# Tuning a minibinder against a rhodanese domain

The target is a rhodanese domain-containing protein from Oxalobacteraceae.

Target sequence, possibly one domain of the protein: MPRWRQLVPSAWVAGLVTGAPITAAPAGEWRLFEIGFGAAEAFARGHIPGAGYIDTAQLERAPLWNKVPDAELKQLLLGHGIRHDVTVVLYSRNSLAAARAAHLLRYAGVVDVRLLDGGFAAWTGAGLAVAQGLPQTYDAAADFGAAFPGRPFRGSPNT

Starting minibinder: MPSRLFRDLLEELKELYDSDLTPEEVKSIVKRFDSAYYFVMDTATEEEKKYWRKIRRLLRKLLRKYGLDDDPDFSIDEWDLDD

Co-folded model of the target and the binder:
């Protein structure tokens, strides 16, 4: 189902993090990240259980707010345990920052990138469990496992 | 029925448009919307494209408000929205 490979509802993410059966489940390993800006203070006060954290300052850079250079992006993804074949599920407090990150991961060549429809607000609005404290860490990957970047995009978002 | 993403993004942009933004914030906002466009449009329904046409119109107004409407670094003219 094309939509379920891109936008996922909060119930799907809830099933993922609790290990319940879900439709269009990740084929292999998965990672969940909140995309935010700067220090993870809001994250520490409440986040989706099992979420890591990626600072937008590591993805894009002033003055044009283009993506960081490819070598830096690759290093960031590997440091978070992200390979081309890991399912990456993203959300943000609003929806915009996570959508930016999702696009950059597809540019990099991550095959299965999923965005939580409605972001953290949809999660809390559904009354789902909220964790507190430090972000989940994932072991660094030794390599991306495929060409990097893997997919050129029409109309580069970063020139 | 449209996904929450498209409605939420339009409402967020309306609030941003009415707020006091720095030029750096406007630049970041436009780059992020451009990314969101390219992430979602392969699977967008016709109803969802309707929201995105409103987003494009409002982004063009925002760019003009800050003198960025003719800057190729912040162009959204390549967006292909039928109709």
């Amino acid at each position: 189902m094309p939509r379920w490979r891109q936008l996922v509802p909060s119930a799907w993410v809830a099933g993922l993090v609790t290990g319940a059966p879900i439709t269009a489940a990740p084929a292999g390993e998965w990672r969940l990240f909140e995309i935010g800006f700067g220090a993870a203070e809001a994250f520490a006060r409440g986040h989706i259980p099992g979420a890591g954290y990626i600072d937008t300052a590591q993805l894009e850079r002033a003055p044009l707010w283009n993506k960081v250079p490819d070598a830096e992006l690759k290093q960031l993804l590997l440091g978070h345990g992200i390979r081309h074949d890991v399912t990456v599920v993203l959300y943000s407090r609003n929806s915009l920052a996570a959508a930016r990150a999702a696009h950059l991961l597809r540019y990099a060549g991550v095959v299965d990138v999923r965005l939580l429809d409605g972001g953290f607000a949809a999660w809390t609005g559904a009354g789902l469990a909220v964790a507190q404290g430090l972000p989940q860490t994932y072991d660094a990957a030794a390599d991306f496992g495929a060409a990097f970047p893997g997919r050129p995009f029409r109309g580069s978002p970063n020139t | 029925m449209p996904s929450r993403l498209f409605r939420d993004l339009l409402e967020e942009l309306k609030e941003l448009y009415d707020s006091d933004l720095t030029p750096e914030e406007v630049k970041s906002i436009v780059k992020r919307f451009d990314s969101a466009y390219y992430f979602v449009m392969d699977t967008a329904t016709e109803e969802e494209k309707k929201y995105w046409r409103k987003i494009r119109r409002l982004l063009r107004k925002l760019l003009r408000k800050y003198g960025l409407d003719d800057d190729p670094d912040f162009s959204i003219d390549e967006w292909d929205l039928d109709d």

All structures and effects on binding here are computed estimates, and none has been tested experimentally.

## 1. F74Y

Q: What does F74Y do to a binder loop?

A: The variant comes out behind in the prediction. The binder's Phe74 rests against the target's Leu64, whereas Tyr74 only grazes it. The added hydroxyl may suit this greasy contact poorly. A salt bridge appears between binder Asp42 and target Arg106, but the starting design remains the parent sequence.

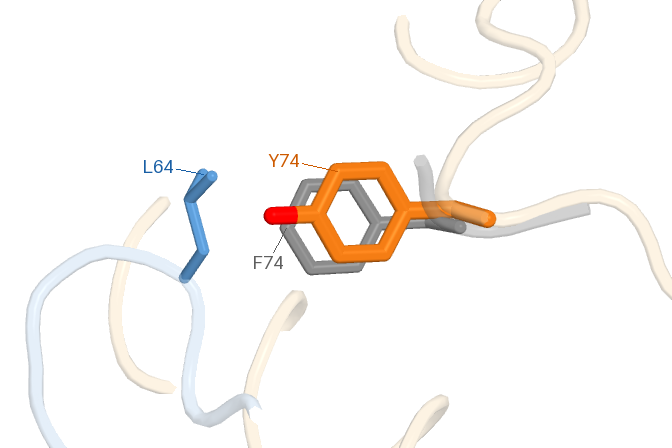
F74Y beside target Leu64, with the old side chain in gray, the new one in orange and target residues in blue. These views use one predicted model apiece and draw its polar contacts as dashes; the text follows the consensus of the predictions, so the two can differ.

## 2. E24L+F39L

Q: How does E24L+F39L fare in the binder's second helix?

A: It is predicted to bind much worse. Binder Glu24 hydrogen-bonds to target Trp65, and Leu24 trades that bonding for contact with Leu64. Binder Phe39 nestles among the target's Gln6, Ala102, His103, Arg106, Val113 and Leu115, while Leu39 reaches only Ala99 and Ala102. Leucine probably underfills this pocket, though either replacement could be responsible.

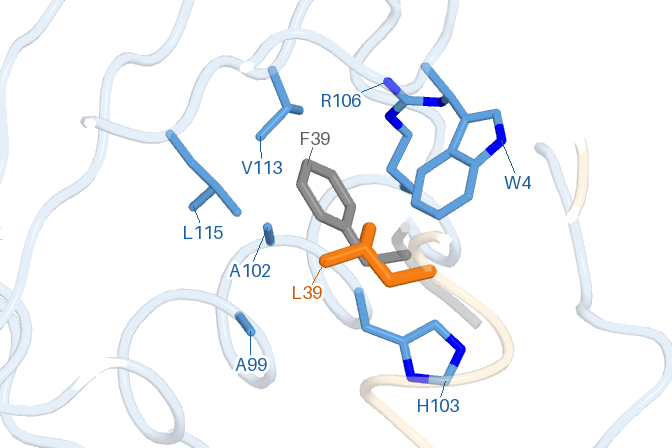
F39L with target residues including Ala99, Ala102, His103, Val113 and Leu115.

## 3. D73N

Q: What happens when D73N removes a charge from a binder loop?

A: The modelled interaction gets stronger. Asp73 and Asn73 both lie against target Leu64, so the contacts do not explain the gain. A neutral amide may simply be more comfortable than a carboxylate beside a hydrophobic side chain. This variant becomes the parent sequence.

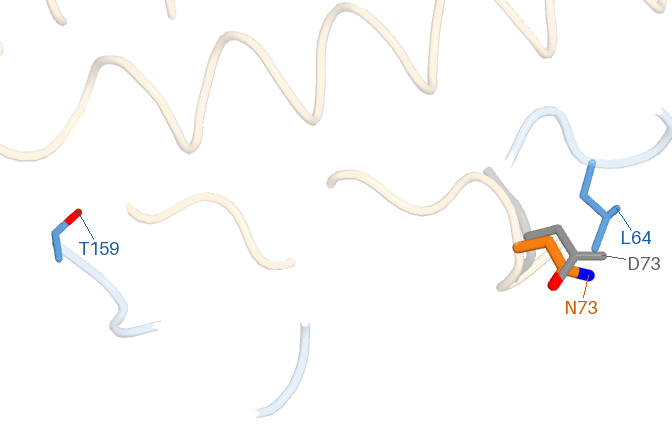
D73N with target Leu64 and Thr159.

## 4. E12D+S28K

Q: What comes of E12D+S28K, which shortens one side chain and lengthens another?

A: The pair comes out ahead in the prediction. Binder Glu12 sits against target Asn94, which the shorter Asp12 hardly reaches. At binder position 28, both serine and lysine contact target Trp65. Lysine's long chain and positive charge could suit an indole ring, but neither replacement is tested alone. Both join D73N in the parent sequence.

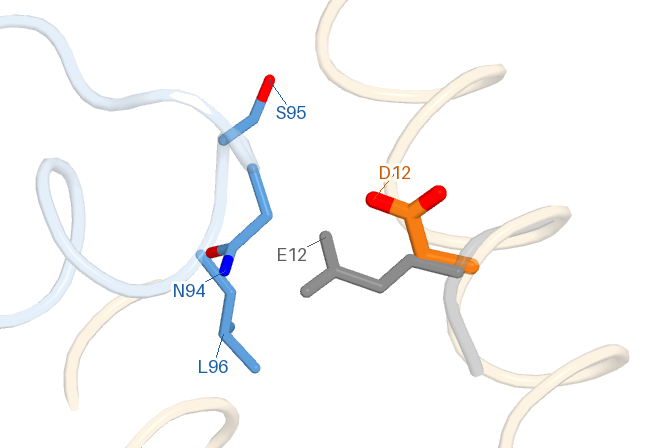
E12D with target Asn94, Ser95 and Leu96.

## 5. K28M+F39I

Q: How does the binder respond to K28M+F39I?

A: It becomes a far poorer predicted binder. Met28 keeps the contact with target Trp65. Ile39 touches only target Ala102 and His103, losing the rest of the pocket and Phe39's backbone hydrogen bonds to Gln6 and Arg106. Binder Leu5 and Leu9 also shed contacts. As with leucine, a smaller side chain at 39 is the likely problem, though Met28 may contribute.

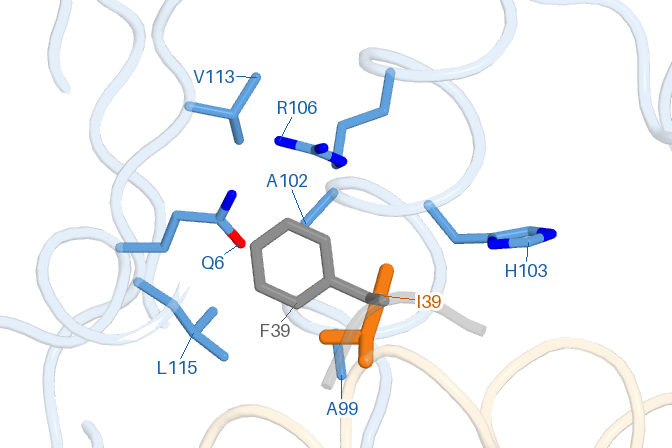
F39I with target residues including Gln6, Ala102, His103, Arg106 and Leu115.

## 6. L5A+E78D

Q: What is the effect of trimming two side chains with L5A+E78D?

A: This is expected to hurt. Binder Ala5 keeps the backbone hydrogen bond to target Asp117 but loses leucine's packing against Leu7 and Leu115. Binder Glu78 only brushes target Gly155, and Asp78 has no lasting contact. The lost hydrophobic packing seems the likelier cause.

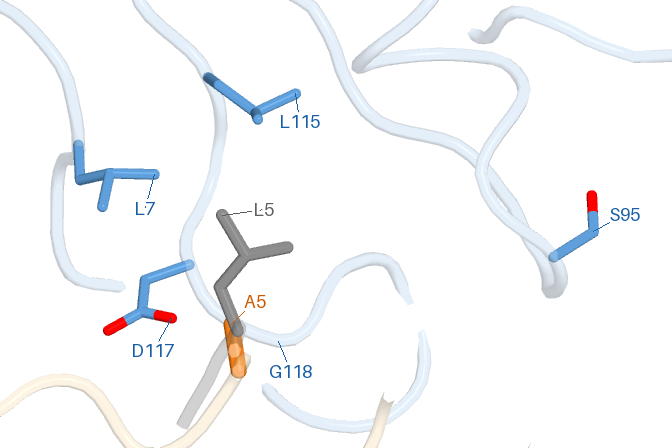
L5A with target residues including Leu7, Leu115 and Asp117.

## 7. Y38R

Q: What changes when Y38R swaps a ring for a positive charge?

A: Predicted binding stays about the same. Binder Tyr38 lies against target His103 and Ser156, and Arg38 retains only His103. Arginine's long, flat-tipped side chain may be an adequate stand-in for the ring. The parent sequence keeps tyrosine.

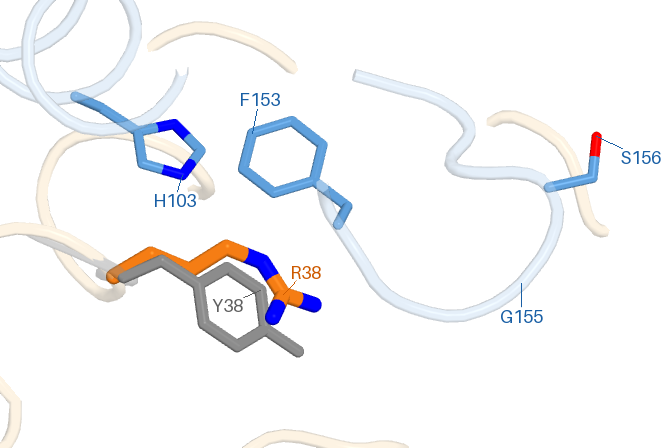
Y38R with target His103, Phe153, Gly155 and Ser156.

## 8. A36E+D42P

Q: Where does A36E+D42P leave the design?

A: Far behind in the prediction, with no reliable bound arrangement from which to read new contacts. In the parent sequence, binder Ala36 sits just within reach of target Leu96 and Ala99, and binder Asp42 forms a salt bridge with target Arg106. Glutamate may force bulk and charge into a tight, nonpolar space, while proline cannot form the bridge and constrains the loop. Either could be enough.

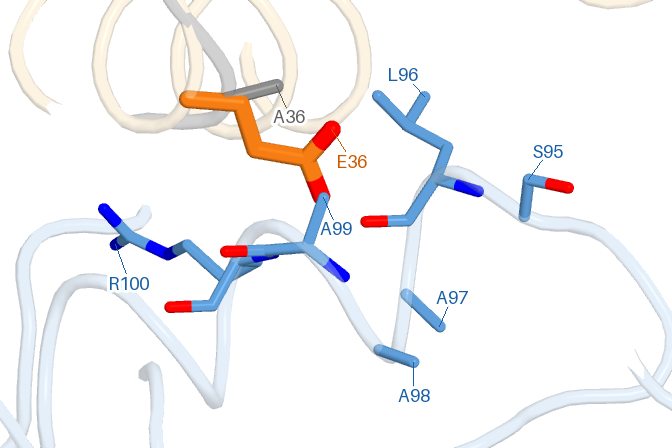
A36E laid onto the parent sequence's pose, with target residues including Leu96, Ala99 and Arg100.

## 9. F39Y+D42W

Q: How do the aromatic replacements F39Y+D42W perform?

A: The variant is predicted to bind much worse, and its placement on the target is uncertain. Binder Tyr39 would bring a hydroxyl into the partly hydrophobic pocket that holds phenylalanine. Binder Trp42 would put a bulky ring in place of the charge that pairs with target Arg106. Both explanations are inferences from the parent's structure.

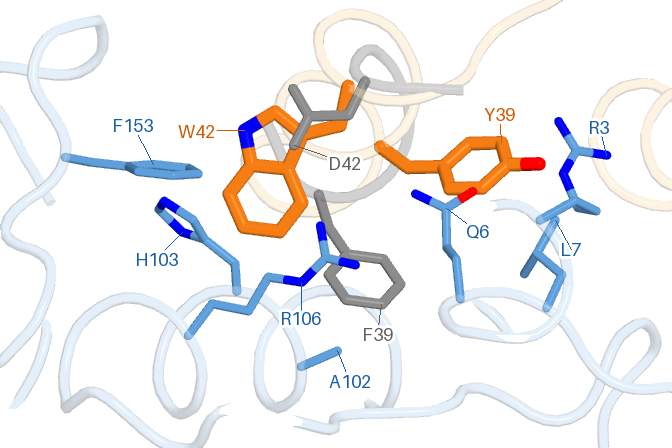
F39Y+D42W laid onto the parent sequence's pose, with target residues including Gln6, Ala102, His103 and Arg106.

## 10. K28M+F33H

Q: What does K28M+F33H do along the second helix?

A: The modelled interaction gets weaker. Binder Met28 still meets target Trp65, and binder His33, like Phe33, meets target Leu96. Some neighbouring contacts form, but the binder loses others, including Phe39's packing on target His103 and Asp42's salt bridge to target Arg106. Polar histidine may be a poorer partner for leucine, although the loss of lysine could also matter.

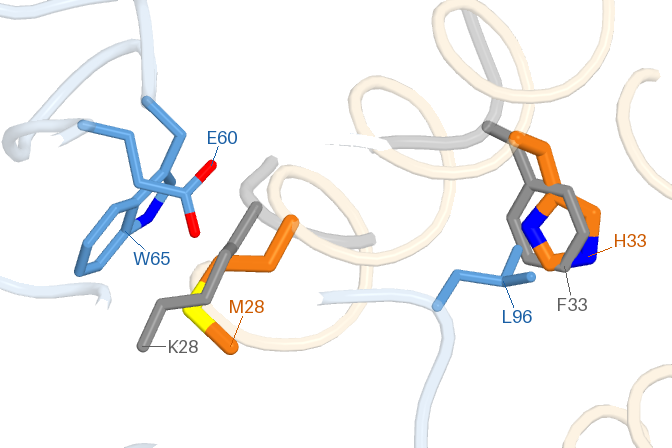
K28M+F33H with target Glu60, Trp65 and Leu96.

## 11. F33W+Y38T

Q: What follows from enlarging one ring and removing another with F33W+Y38T?

A: This is expected to hurt a great deal. Binder Trp33 scarcely contacts target Leu96, and binder Thr38 keeps target His103 but loses Ser156. Elsewhere, binder Glu24 loses a hydrogen bond to target Trp65, and binder Phe39 slips off His103. The larger ring may unsettle the helix's fit. Since Arg38 also loses Ser156 at no clear cost, that contact alone is an unlikely explanation.

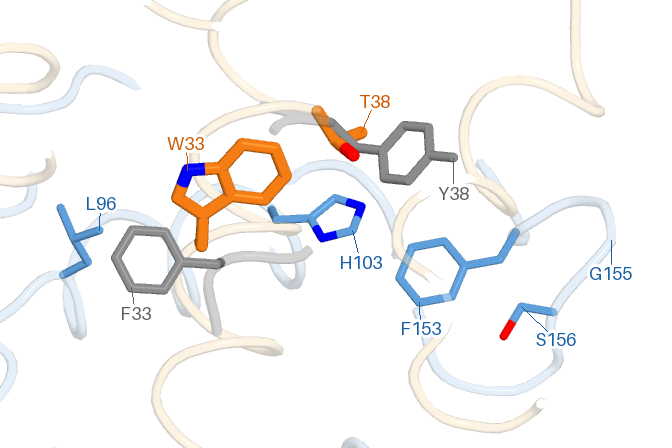
F33W+Y38T with target residues including Leu96, His103 and Ser156.

## 12. L5K+D34E

Q: How does L5K+D34E affect the interface?

A: The modelled interaction becomes much weaker. Binder Lys5 leaves target Leu7 and Leu115 to lie against Asp117 and Gly118, and the backbone hydrogen bond to Asp117 disappears. Its neighbour Arg4 loses its hold on target Asp117, Gly118 and Ala122. Binder Glu34 also drops the hydrogen bond that Asp34 makes to target Ser156. Together with the alanine variant, this suggests that position 5 needs a sizeable hydrophobic side chain.

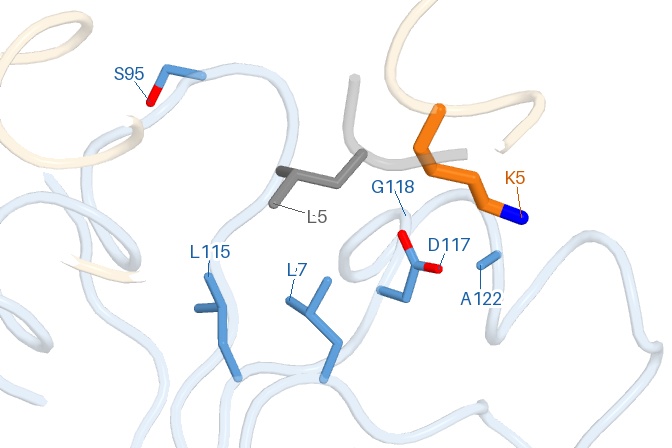
L5K with target residues including Leu7, Leu115, Asp117 and Gly118.

## 13. F6H+S35M

Q: What is the result of F6H+S35M?

A: It falls well behind in the prediction. Binder Phe6 only skims target Leu7, and His6 makes no consistent contact. Binder Ser35 hydrogen-bonds to target Arg100 and His103. Met35 touches both and extends to Asn66, Lys67 and Leu104, but those bonds are gone. Binder Arg32 also ends up near the like charge of target Arg100. The wider contact probably cannot repay the lost polar fit, though His6 may share the blame.

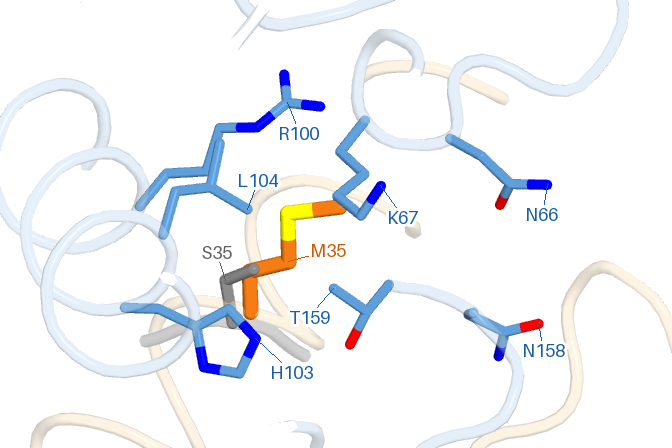
S35M with target residues including Asn66, Lys67, Arg100, His103 and Leu104.

## 14. E24R+F39Y

Q: How does the design fare with E24R+F39Y?

A: It is a much poorer predicted binder, and no dependable pose emerges. Binder Arg24 reverses the charge of a residue that hydrogen-bonds to target Trp65. Both variants carrying Tyr39 lack a reliable pose, which casts suspicion on the extra hydroxyl, but each includes a second replacement.

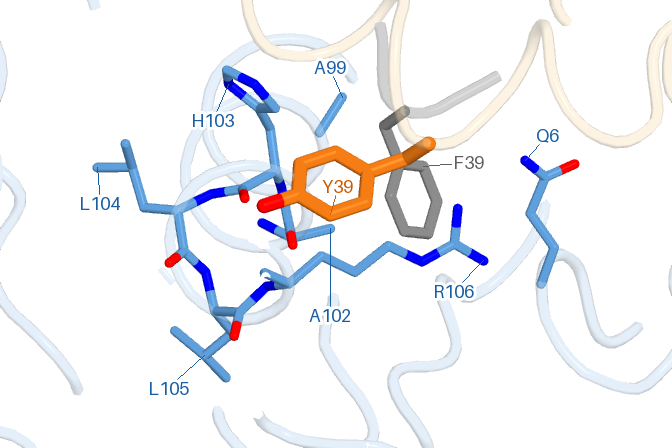
F39Y laid onto the parent sequence's pose, with target residues including Gln6, Ala102, His103 and Arg106.

## 15. E24M+R32F

Q: What happens when E24M+R32F makes two charged positions hydrophobic?

A: The variant is predicted to bind worse. Binder Met24 lies against target Pro63 and Trp65, keeping the backbone hydrogen bond to Trp65 but losing the side-chain one. Binder Phe32 retains target Leu96 and Arg100 and adds Phe37 and Ala97, yet gives up Arg32's salt bridge to Glu60. Here too, extra packing seems not to make up for lost polar partners.

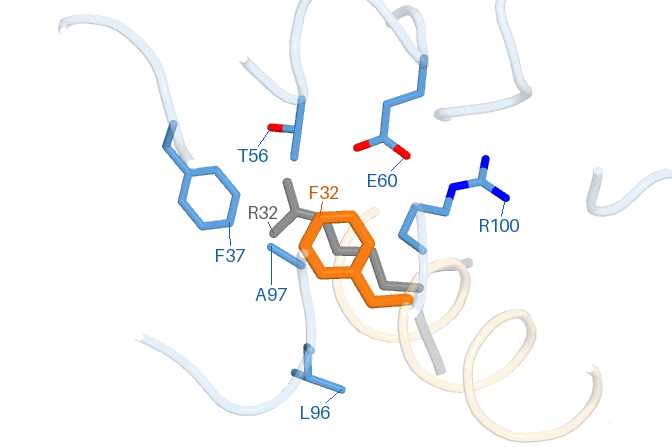
R32F with target residues including Phe37, Glu60, Leu96 and Arg100.

## 16. I55V

Q: What does I55V do in the binder's third helix?

A: It is expected to hurt. Neither Ile55 nor Val55 makes lasting contact with the target, yet binder Phe39 loses its packing on target His103. The smaller side chain may alter how the binder's helices sit together, though the contacts do not establish this.

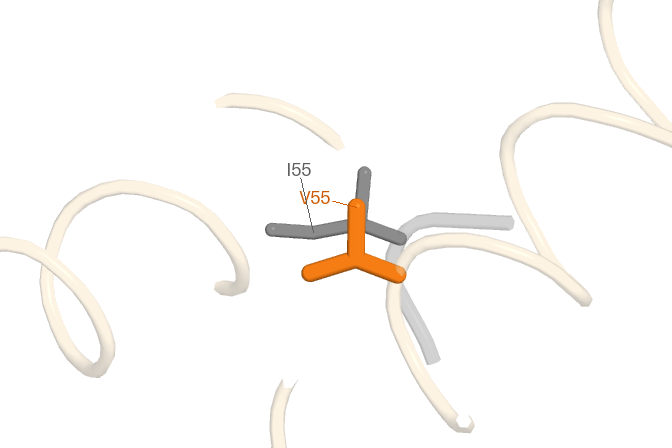
I55V, with no target residue close enough to be drawn.

## The best design and what this target wants

The best design carries E12D+S28K+D73N and is predicted to bind far better than the start, with a confidently modelled interface.

Final sequence: MPSRLFRDLLEDLKELYDSDLTPEEVKKIVKRFDSAYYFVMDTATEEEKKYWRKIRRLLRKLLRKYGLDDDPNFSIDEWDLDD

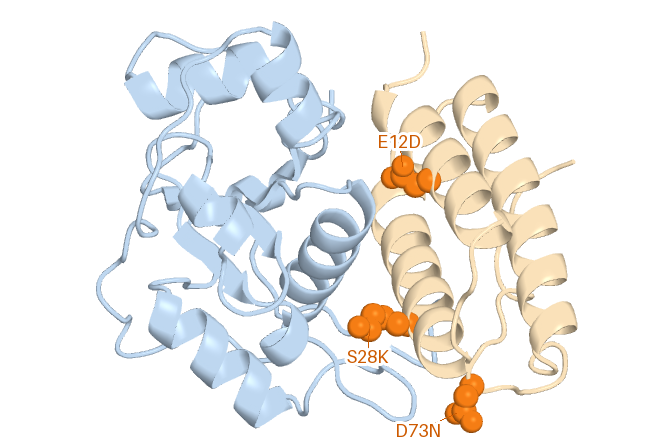
The final complex, with the target in pale blue, the binder in pale orange and side chains that differ from the start as orange spheres.

The predictions favor well-fitted hydrophobic side chains on the binder: Phe39 in the pocket around target Ala102, His103, Val113 and Leu115, Leu5 against target Leu7 and Leu115, Phe33 on target Leu96, and Phe74 on target Leu64. Every variant that alters Phe39 falls far behind, although it is never replaced alone.

They also favor keeping the binder's polar partners: Glu24 for target Trp65, Arg32 for Glu60, a small Ser35 for Arg100 and His103, and Asp42 for Arg106. Neutral Asn73 is preferred to aspartate beside target Leu64, and Asp12 and Lys28 are favored as a pair. Binder position 38 accepts tyrosine or arginine.

The modelled results argue against shrinking the hydrophobic anchors or making them more polar, putting bulk and charge at binder position 36, and trading hydrogen bonds or salt bridges for broader packing. Even away from the interface, they favor leaving the binder's Ile55 in place.